Nanobody variants against a bacterial plasmid maintenance system killer protein

The binder covered a two-part surface on a bacterial plasmid maintenance system killer protein. One part was a helix face that mixed charged and nonpolar side chains, and the other was a neighbouring loop with hydrophobic residues and accessible backbone groups. All structures and binding effects described here were computed, and none of these binders was made or assayed.

Target sequence: MIKDFKDKGLSELFETGKTSKIDQKMHQRIKVRLDRLEQAASPSDMRLPGFNFHPLSGFNPTRYTVHVNGPWCITFEFLNGDAYNVDFEQYH

Starting nanobody (VHH) sequence: EVQLVESGGGLVQPGRSLTLSCAASGFTIDDFAMGWYRQAPGKQRELVAAISDGAAYYADSVKGRFTISRDNAKNSIYLQMNSLRPEDTALYYCAADDGRTDEEYWGQGTQVTVSS

This is the structural model for those sequences.
């Protein structure tokens, strides 16, 4: 289960289906990724074609990333079946 | 050289069934995450179904109607599409993800058209 968000746009989109904080062209891709993350039992459940799932270097606890669109990614920590600090970030 | 070749698309009437195939060459699919995407004209490419280490994912719009399967001996994946609807009309792509190298492979697509 997703336990908390760092990004308000993600939390609005997940909880209500709408947000003005994120470009609408990305909403469906974000919803698919968050729905999968809600159901995930382990981080590896996020390894699907098109997601570009991988761990990020230099974080303790480990943070993971999945790609959304262009430079935009969803990042998160995962512990005991739950996702934490789910964020929406750009990587270059 | 890596290739994914989709087949099995065609024109079908609503309510009918169709099976798509994707044959891989240049690698073995055993350790890859595999999936099907679709794209209708003017729409974004969307994930339809995926399979990794025996676990399957389905988009809500196809859940209960479509089934993804993997046959490692034939180095292929399949998409069984039942109860087809006009909104399933799209170009369907096979995709593979090698989690070790960040490489993704994509097929050229096979057209599915659902029309009365």
């Amino acid at each position: 289960m997703i336990k908390d968000f760092k990004d308000k746009g993600l939390s609005e989109l997940f909880e209500t289906g709408k947000t003005s904080k994120i470009d609408q062209k990305m909403h469906q891709r974000i919803k698919v990724r968050l729905d999968r993350l809600e159901q995930a039992a382990s981080p590896s459940d996020m390894r699907l074609p098109g997601f570009n799932f991988h761990p990020l270097s230099g974080f303790n606890p480990t943070r993971y990333t999945v790609h959304v669109n262009g430079p935009w990614c969803i990042t998160f920590e995962f512990l005991n079946g739950d996702a934490y600090n789910v964020d929406f970030e750009q990587y270059h | 050289e890596v290739q994914l070749v989709e087949s099995g698309g065609g024109l079908v009437q609503p309510g009918r069934s169709l099976t798509l195939s994707c044959a891989a060459s240049g690698f073995t699919i055993d350790d890859f995450a595999m999936g099907w995407y679709r794209q209708a004209p003017g729409k974004q490419r969307e994930l339809v179904a995926a399979i990794s280490d025996g676990a399957a994912y389905y988009a809500d719009s196809v859940k209960g109607r479509f089934t993804i399967s993997r046959d490692n001996a034939k180095n292929s994946i399949y998409l069984q599409m039942n109860s087809l609807r006009p909104e399933d009309t799209a170009l369907y792509y096979c995709a593979a993800d090698d989690g070790r190298t960040d490489e993704e492979y994509w097929g050229q697509g096979t057209q599915v058209t659902v029309s009365s």

Residues were numbered sequentially along each chain, not by an antibody scheme. In the starting design, binder Tyr57 of CDR2 lay against Val32 and Arg36 of the target helix. On the target loop, Leu48 met binder Ala50 and Asp97, Pro49 met binder Tyr37, Ala95 and Asp97, and Phe51 met binder Leu47. Binder Tyr37 and Glu104 hydrogen-bonded to the backbone of target Pro49 and Gly50, respectively. Every change was made in the binder, and each variant was compared with the parent sequence, meaning the best design up to that point.

The first variant combined A33S in CDR1, Y57W in CDR2 and D102G in CDR3. Ala33 had only grazed target Arg47, Leu48 and Pro49, Tyr57 had rested on the helix, and Asp102 had made no lasting contact. The combination was predicted to be advantageous and became the parent sequence. Ser33 hydrogen-bonded to the backbone of target Arg47 and lay against Leu48, Trp57 kept the helix packing and added a hydrogen bond to target Asp35, and Gly102 brushed target Arg47. Both new bonds plausibly helped, although this variant alone could not apportion the credit.

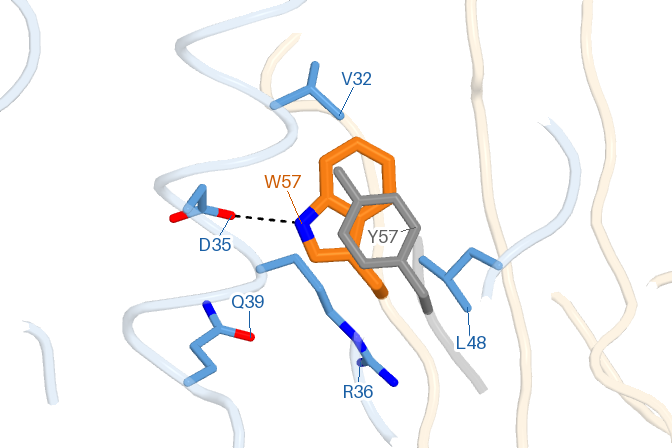
Y57W, with the old side chain in gray, the new one in orange, and target Val32, Asp35, Arg36, Gln39 and Leu48 in blue. Each close-up shows one of several predicted models, with close polar atoms joined by dashes; the text counts only contacts that most of the models share.

W57E replaced the tryptophan that covered target Val32 and Arg36 and bonded to Asp35. This change was predicted to be severely damaging, and the binder could no longer be placed reliably. Glutamate probably offered too little packing surface while bringing a negative charge close to target Asp35.

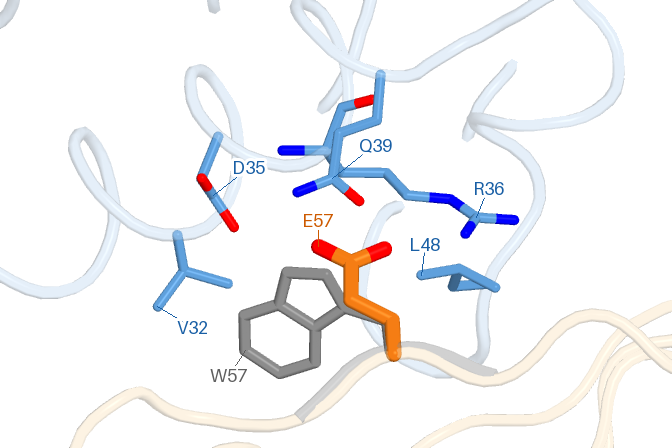
W57E laid onto the parent's pose, beside target Val32, Asp35 and Arg36.

A56T altered a CDR2 residue that had no persistent contact with the target. It was predicted to be tolerated, with no clear gain or loss, and the parent sequence was kept. Thr56 only skimmed target Arg36, apparently too lightly to matter.

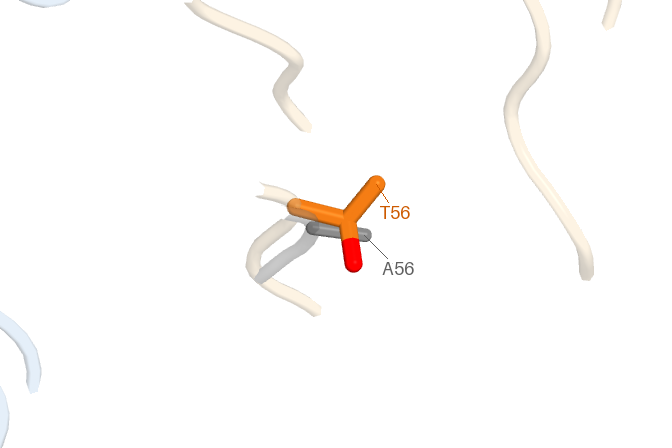
A56T, with no target residue near enough to be drawn.

W57Y put tyrosine in place of the tryptophan contacting target Val32, Asp35 and Arg36. The prediction was that this was damaging. Tyr57 still packed against Val32 and Arg36 but made no bond to Asp35. This single change showed that tryptophan was preferred in its own right, probably because its indole combined a broad face with a well-placed hydrogen-bond donor.

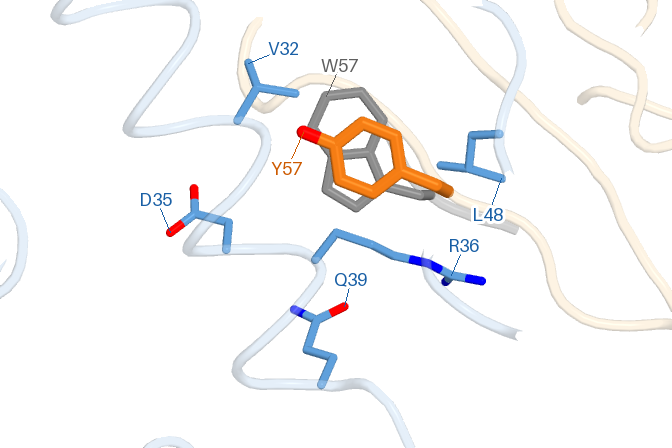
W57Y with target Val32, Asp35 and Arg36.

In CDR3, A95W changed an alanine that sat against target Pro49. The variant was predicted to be highly damaging and had no dependable binding orientation. Where a methyl group already reached the proline, an indole ring probably had no room.

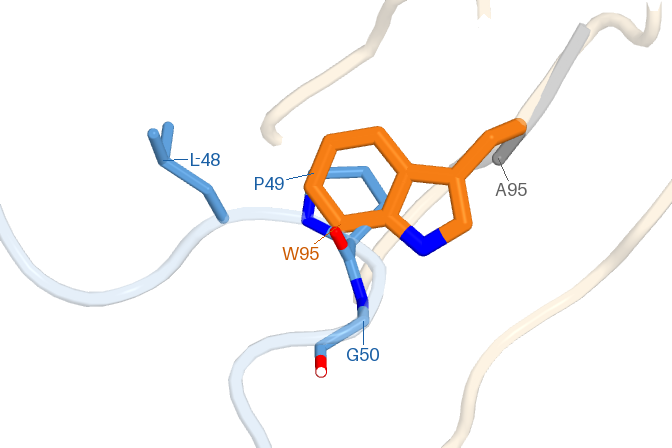
A95W superimposed on the parent's pose, near target Leu48, Pro49 and Gly50.

A96M and D97W were made together in CDR3. Ala96 had lightly touched target Pro49, while Asp97 had formed a salt bridge with target Arg47 and packed against Leu48 and Pro49. A strongly damaging effect was predicted, with no trustworthy model of the complex. Lost charge pairing or crowding of the target loop could have been responsible.

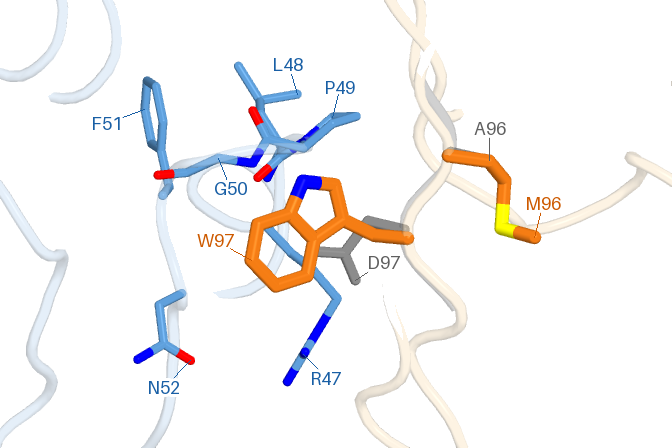
D97W and A96M laid onto the parent's pose, along target Arg47 to Asn52.

Another variant paired D97W with G99M, replacing the same salt-bridging aspartate and a CDR3 glycine that just reached target Arg47. This too was predicted to be severely damaging, and the binder's placement was uncertain. The shared D97W change was the natural suspect, although it was never examined alone.

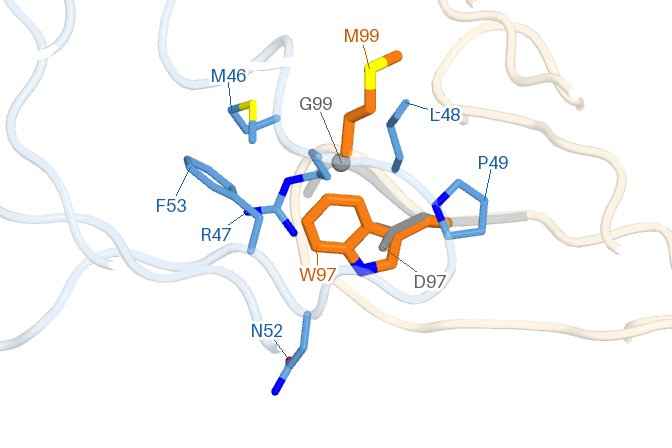
D97W and G99M on the parent's pose, with target Arg47, Leu48 and Pro49.

A50L and G99S changed the CDR2 alanine resting on target Leu48 and the glycine near target Arg47. Together they were predicted to be very damaging, leaving no well-defined complex. Leucine may have overfilled a close fit against the target loop, but a contribution from the serine could not be excluded.

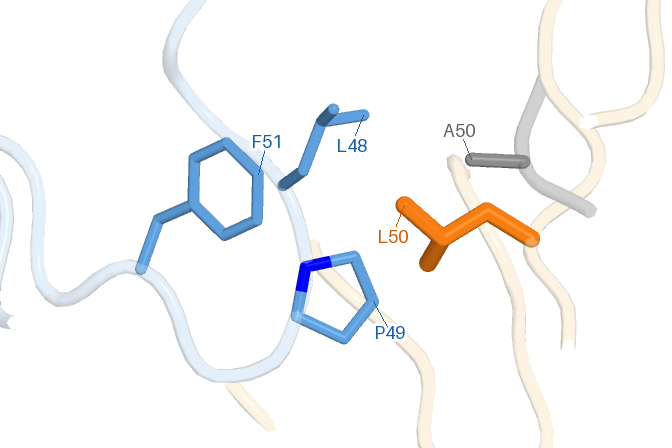
A50L beside target Leu48, Pro49 and Phe51.

S52Y replaced a CDR2 serine that hydrogen-bonded to target Arg36. On its own, this change was predicted to be severely damaging, and no reliable arrangement emerged. Tyrosine also carries a hydroxyl, but at the end of a large ring that probably did not fit here.

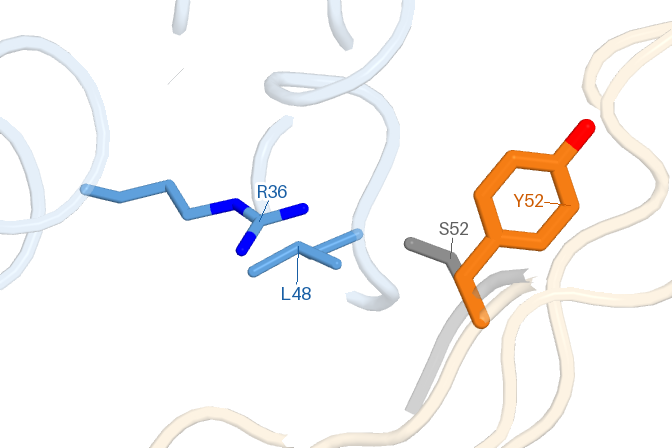
S52Y with target Arg36 and Leu48.

G102I added a branched side chain where glycine had brushed target Arg47. It was predicted to be damaging. Ile102 made no stable contact, so the contacts explained little, though CDR3 may have lost a backbone conformation that glycine allowed.

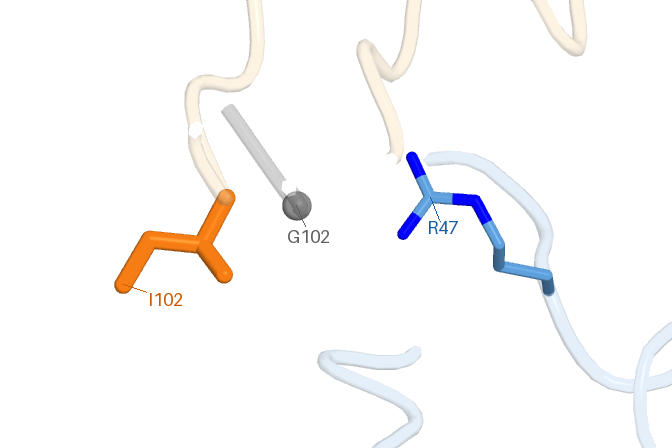
G102I near target Arg47.

S33D changed the serine that bonded to the backbone of target Arg47 and lay against Leu48. The substitution was predicted to be strongly damaging, and the binder had no convincing position. An acid near an arginine might seem attractive, but the serine's partner had been the backbone. Its hydroxyl probably donated a hydrogen bond that a charged aspartate could not supply.

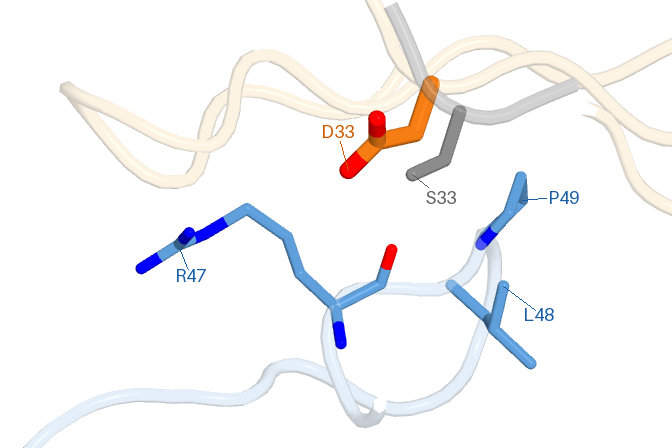
S33D with target Arg47, Leu48 and Pro49.

A55S added a hydroxyl to a CDR2 residue with no consistent target contact. This change was predicted to be advantageous and was carried into the parent sequence. Ser55 hydrogen-bonded to target Arg36, and the likely benefit was an extra polar link to the helix with very little added bulk.

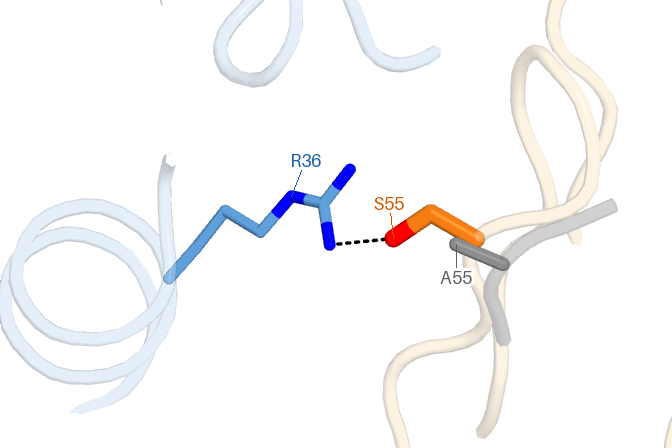
A55S beside target Arg36.

S33G, S52Y and D97K came next. In the parent sequence, Ser33 contacted the backbone of target Arg47 and packed against Leu48, Ser52 bonded to target Arg36, and Asp97 lay against target Leu48 and Pro49. The set was predicted to be highly damaging and gave no credible binding geometry. S52Y had already been damaging alone, so little could be inferred about the other two changes.

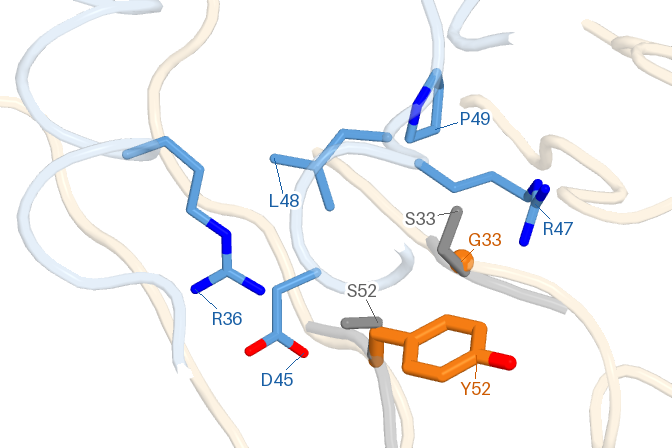
S52Y and S33G laid onto the parent's pose, with target Arg36, Arg47 and Leu48.

S33F and S55D replaced the serines bonded to the backbone of target Arg47 and to target Arg36, respectively. The predicted effect was severely damaging, and the complex could not be modelled with confidence. Phenylalanine lacked the hydroxyl and probably crowded the target loop, while the aspartate's role remained unresolved.

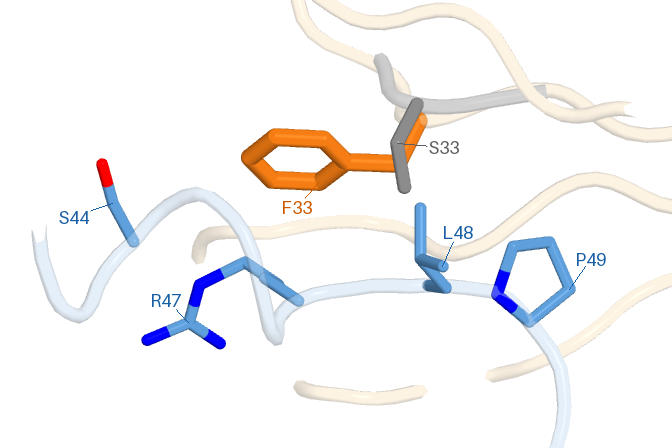
S33F with target Ser44, Arg47, Leu48 and Pro49.

S52R, S55Q and A56H all fell in CDR2, where both serines had bonded to target Arg36 and the backbone of Ala56 had bonded to target Gln39. This variant was predicted to be very damaging. Arg52 merely grazed target Ser44 and Arg47, Gln55 grazed target Arg36 and Asp45, and His56 held no steady contact. The larger residues apparently could not reproduce the close hydrogen bonding to the helix.

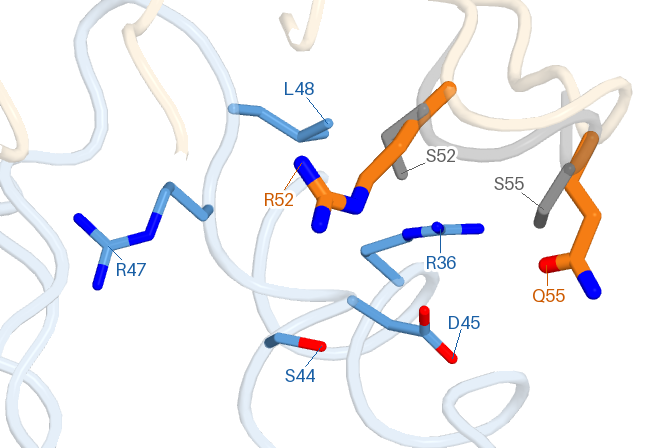
S52R and S55Q among target Arg36, Ser44, Asp45 and Arg47.

S33N and M34T in CDR1 were combined with G99A. Ser33 had engaged the backbone of target Arg47 and packed against Leu48, while Met34 and Gly99 had lightly touched target Pro49 and Arg47, respectively. The result was predicted to be strongly damaging. Asn33 bonded to the backbone of target Ser44 and Arg47, Thr34 had no lasting contact, and the Ala99 backbone bonded to target Arg47. Binder Asp97 and Trp106 also gained packing against target Arg47 and Pro49, respectively. However, position 33 no longer rested on target Leu48, and binder Ser55 lost its bond to target Arg36. Added loop contacts may therefore have come at the expense of the fit to the helix.

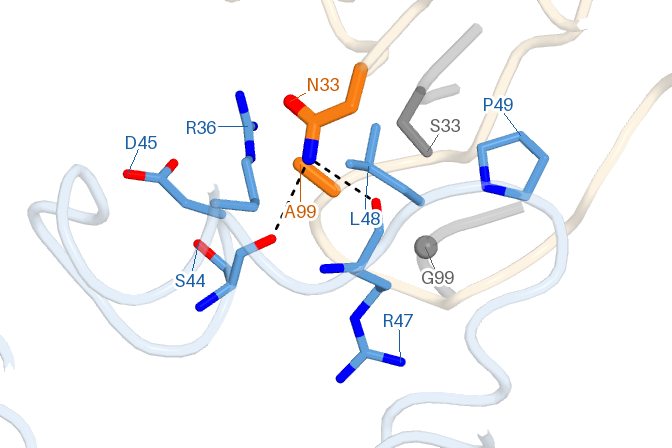
S33N and G99A with target Arg36, Ser44, Arg47 and Leu48.

S55W, W57E and E104Y changed the serine bonded to target Arg36, the tryptophan on the target helix, and the CDR3 glutamate bonded to the backbone of target Gly50. They were predicted to be severely damaging, with no reliable placement of the binder. W57E could have sufficed, given its effect alone.

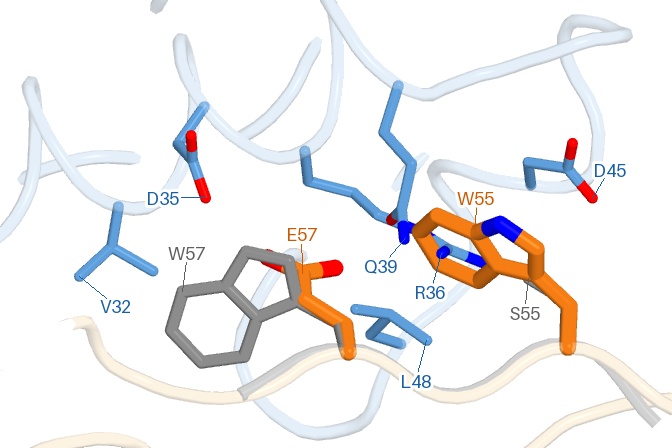
W57E and S55W superimposed on the parent's pose, near target Val32, Asp35 and Arg36.

A56T was then paired with G99L. Ala56 had bonded through its backbone to target Gln39, and Gly99 had made only glancing contact with target Arg47. The pair was predicted to be advantageous, and both changes entered the parent sequence. Thr56 kept the bond to Gln39, while Leu99 packed against Arg47 and formed a backbone hydrogen bond to it. Binder Ser52 lost its bond to target Arg36. Because A56T had been neutral in an earlier parent, leucine was the likelier contributor, perhaps by covering the arginine's nonpolar stem, but it was not tried alone.

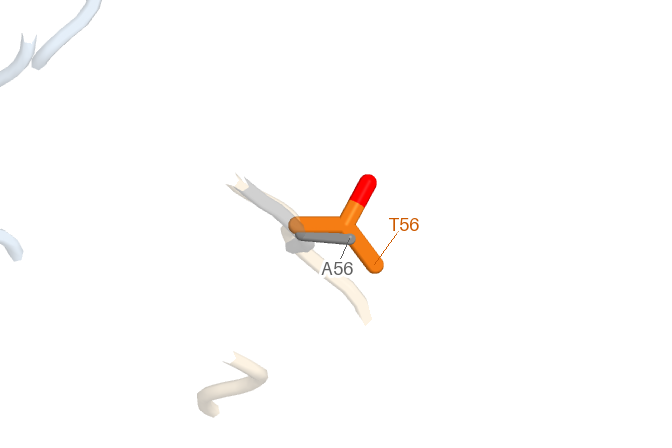
A56T, with no target residue within drawing distance.

S55A, W57Y and E104I were introduced together. Ser55 had bonded to target Arg36, Trp57 had contacted target Val32, Asp35 and Arg36, and Glu104 had rested on target Pro49 and bonded to the Gly50 backbone. This combination was predicted to be highly damaging, and its binding orientation was uncertain. Alanine at 55 and tyrosine at 57 had each been the less favored residue before, so the losses probably accumulated, with an unknown share from E104I.

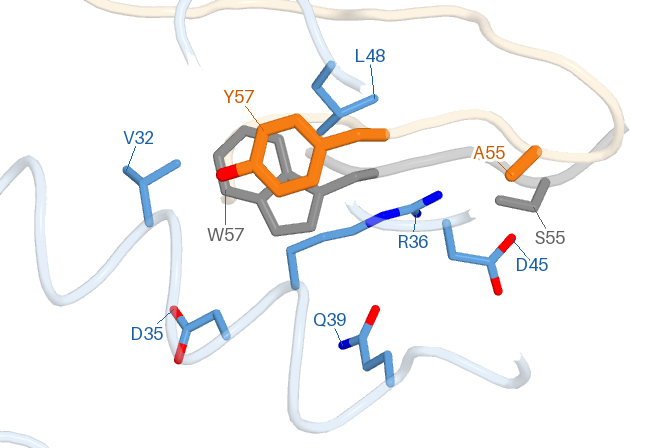
W57Y and S55A laid onto the parent's pose, with target Val32, Asp35 and Arg36.

The best design overall carried A33S, A55S, A56T, Y57W, G99L and D102G. It was predicted to be far better than the starting design, and its interface was modelled with confidence.

Final sequence: EVQLVESGGGLVQPGRSLTLSCAASGFTIDDFSMGWYRQAPGKQRELVAAISDGSTWYADSVKGRFTISRDNAKNSIYLQMNSLRPEDTALYYCAADDLRTGEEYWGQGTQVTVSS

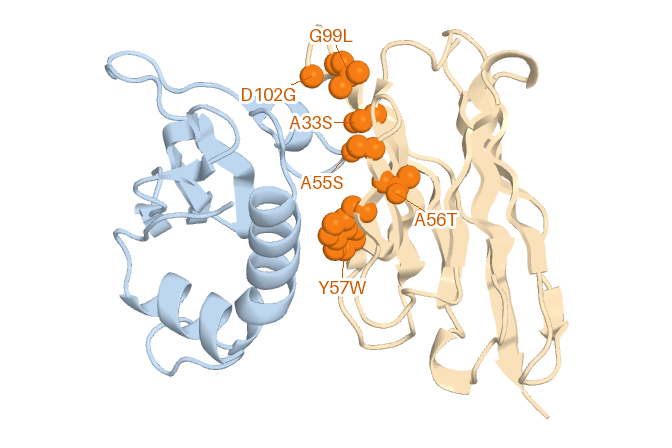
The whole final complex, with the target in pale blue, the binder in pale orange, and side chains that differ from the start as orange spheres.

The predictions favored a binder that held helix and loop together. On the helix, they favored tryptophan at binder position 57, covering target Val32 and Arg36 and bonding to Asp35, and serine at 55, bonding to target Arg36. Either alanine or threonine at 56 supported a backbone bond to target Gln39. On the loop, they favored a small hydrogen-bond donor at binder position 33, alanines at 50 and 95, aspartate at 97 and probably leucine at 99, gathered around target Arg47, Leu48 and Pro49. Binder Tyr37, Leu47 and Glu104 completed the loop contacts, although none was varied alone. The predictions argued against bulky side chains at binder positions 52 and 95, and less certainly at 33, 50 and 97, against acidic residues at 33 and 57, and against isoleucine in place of glycine at 102.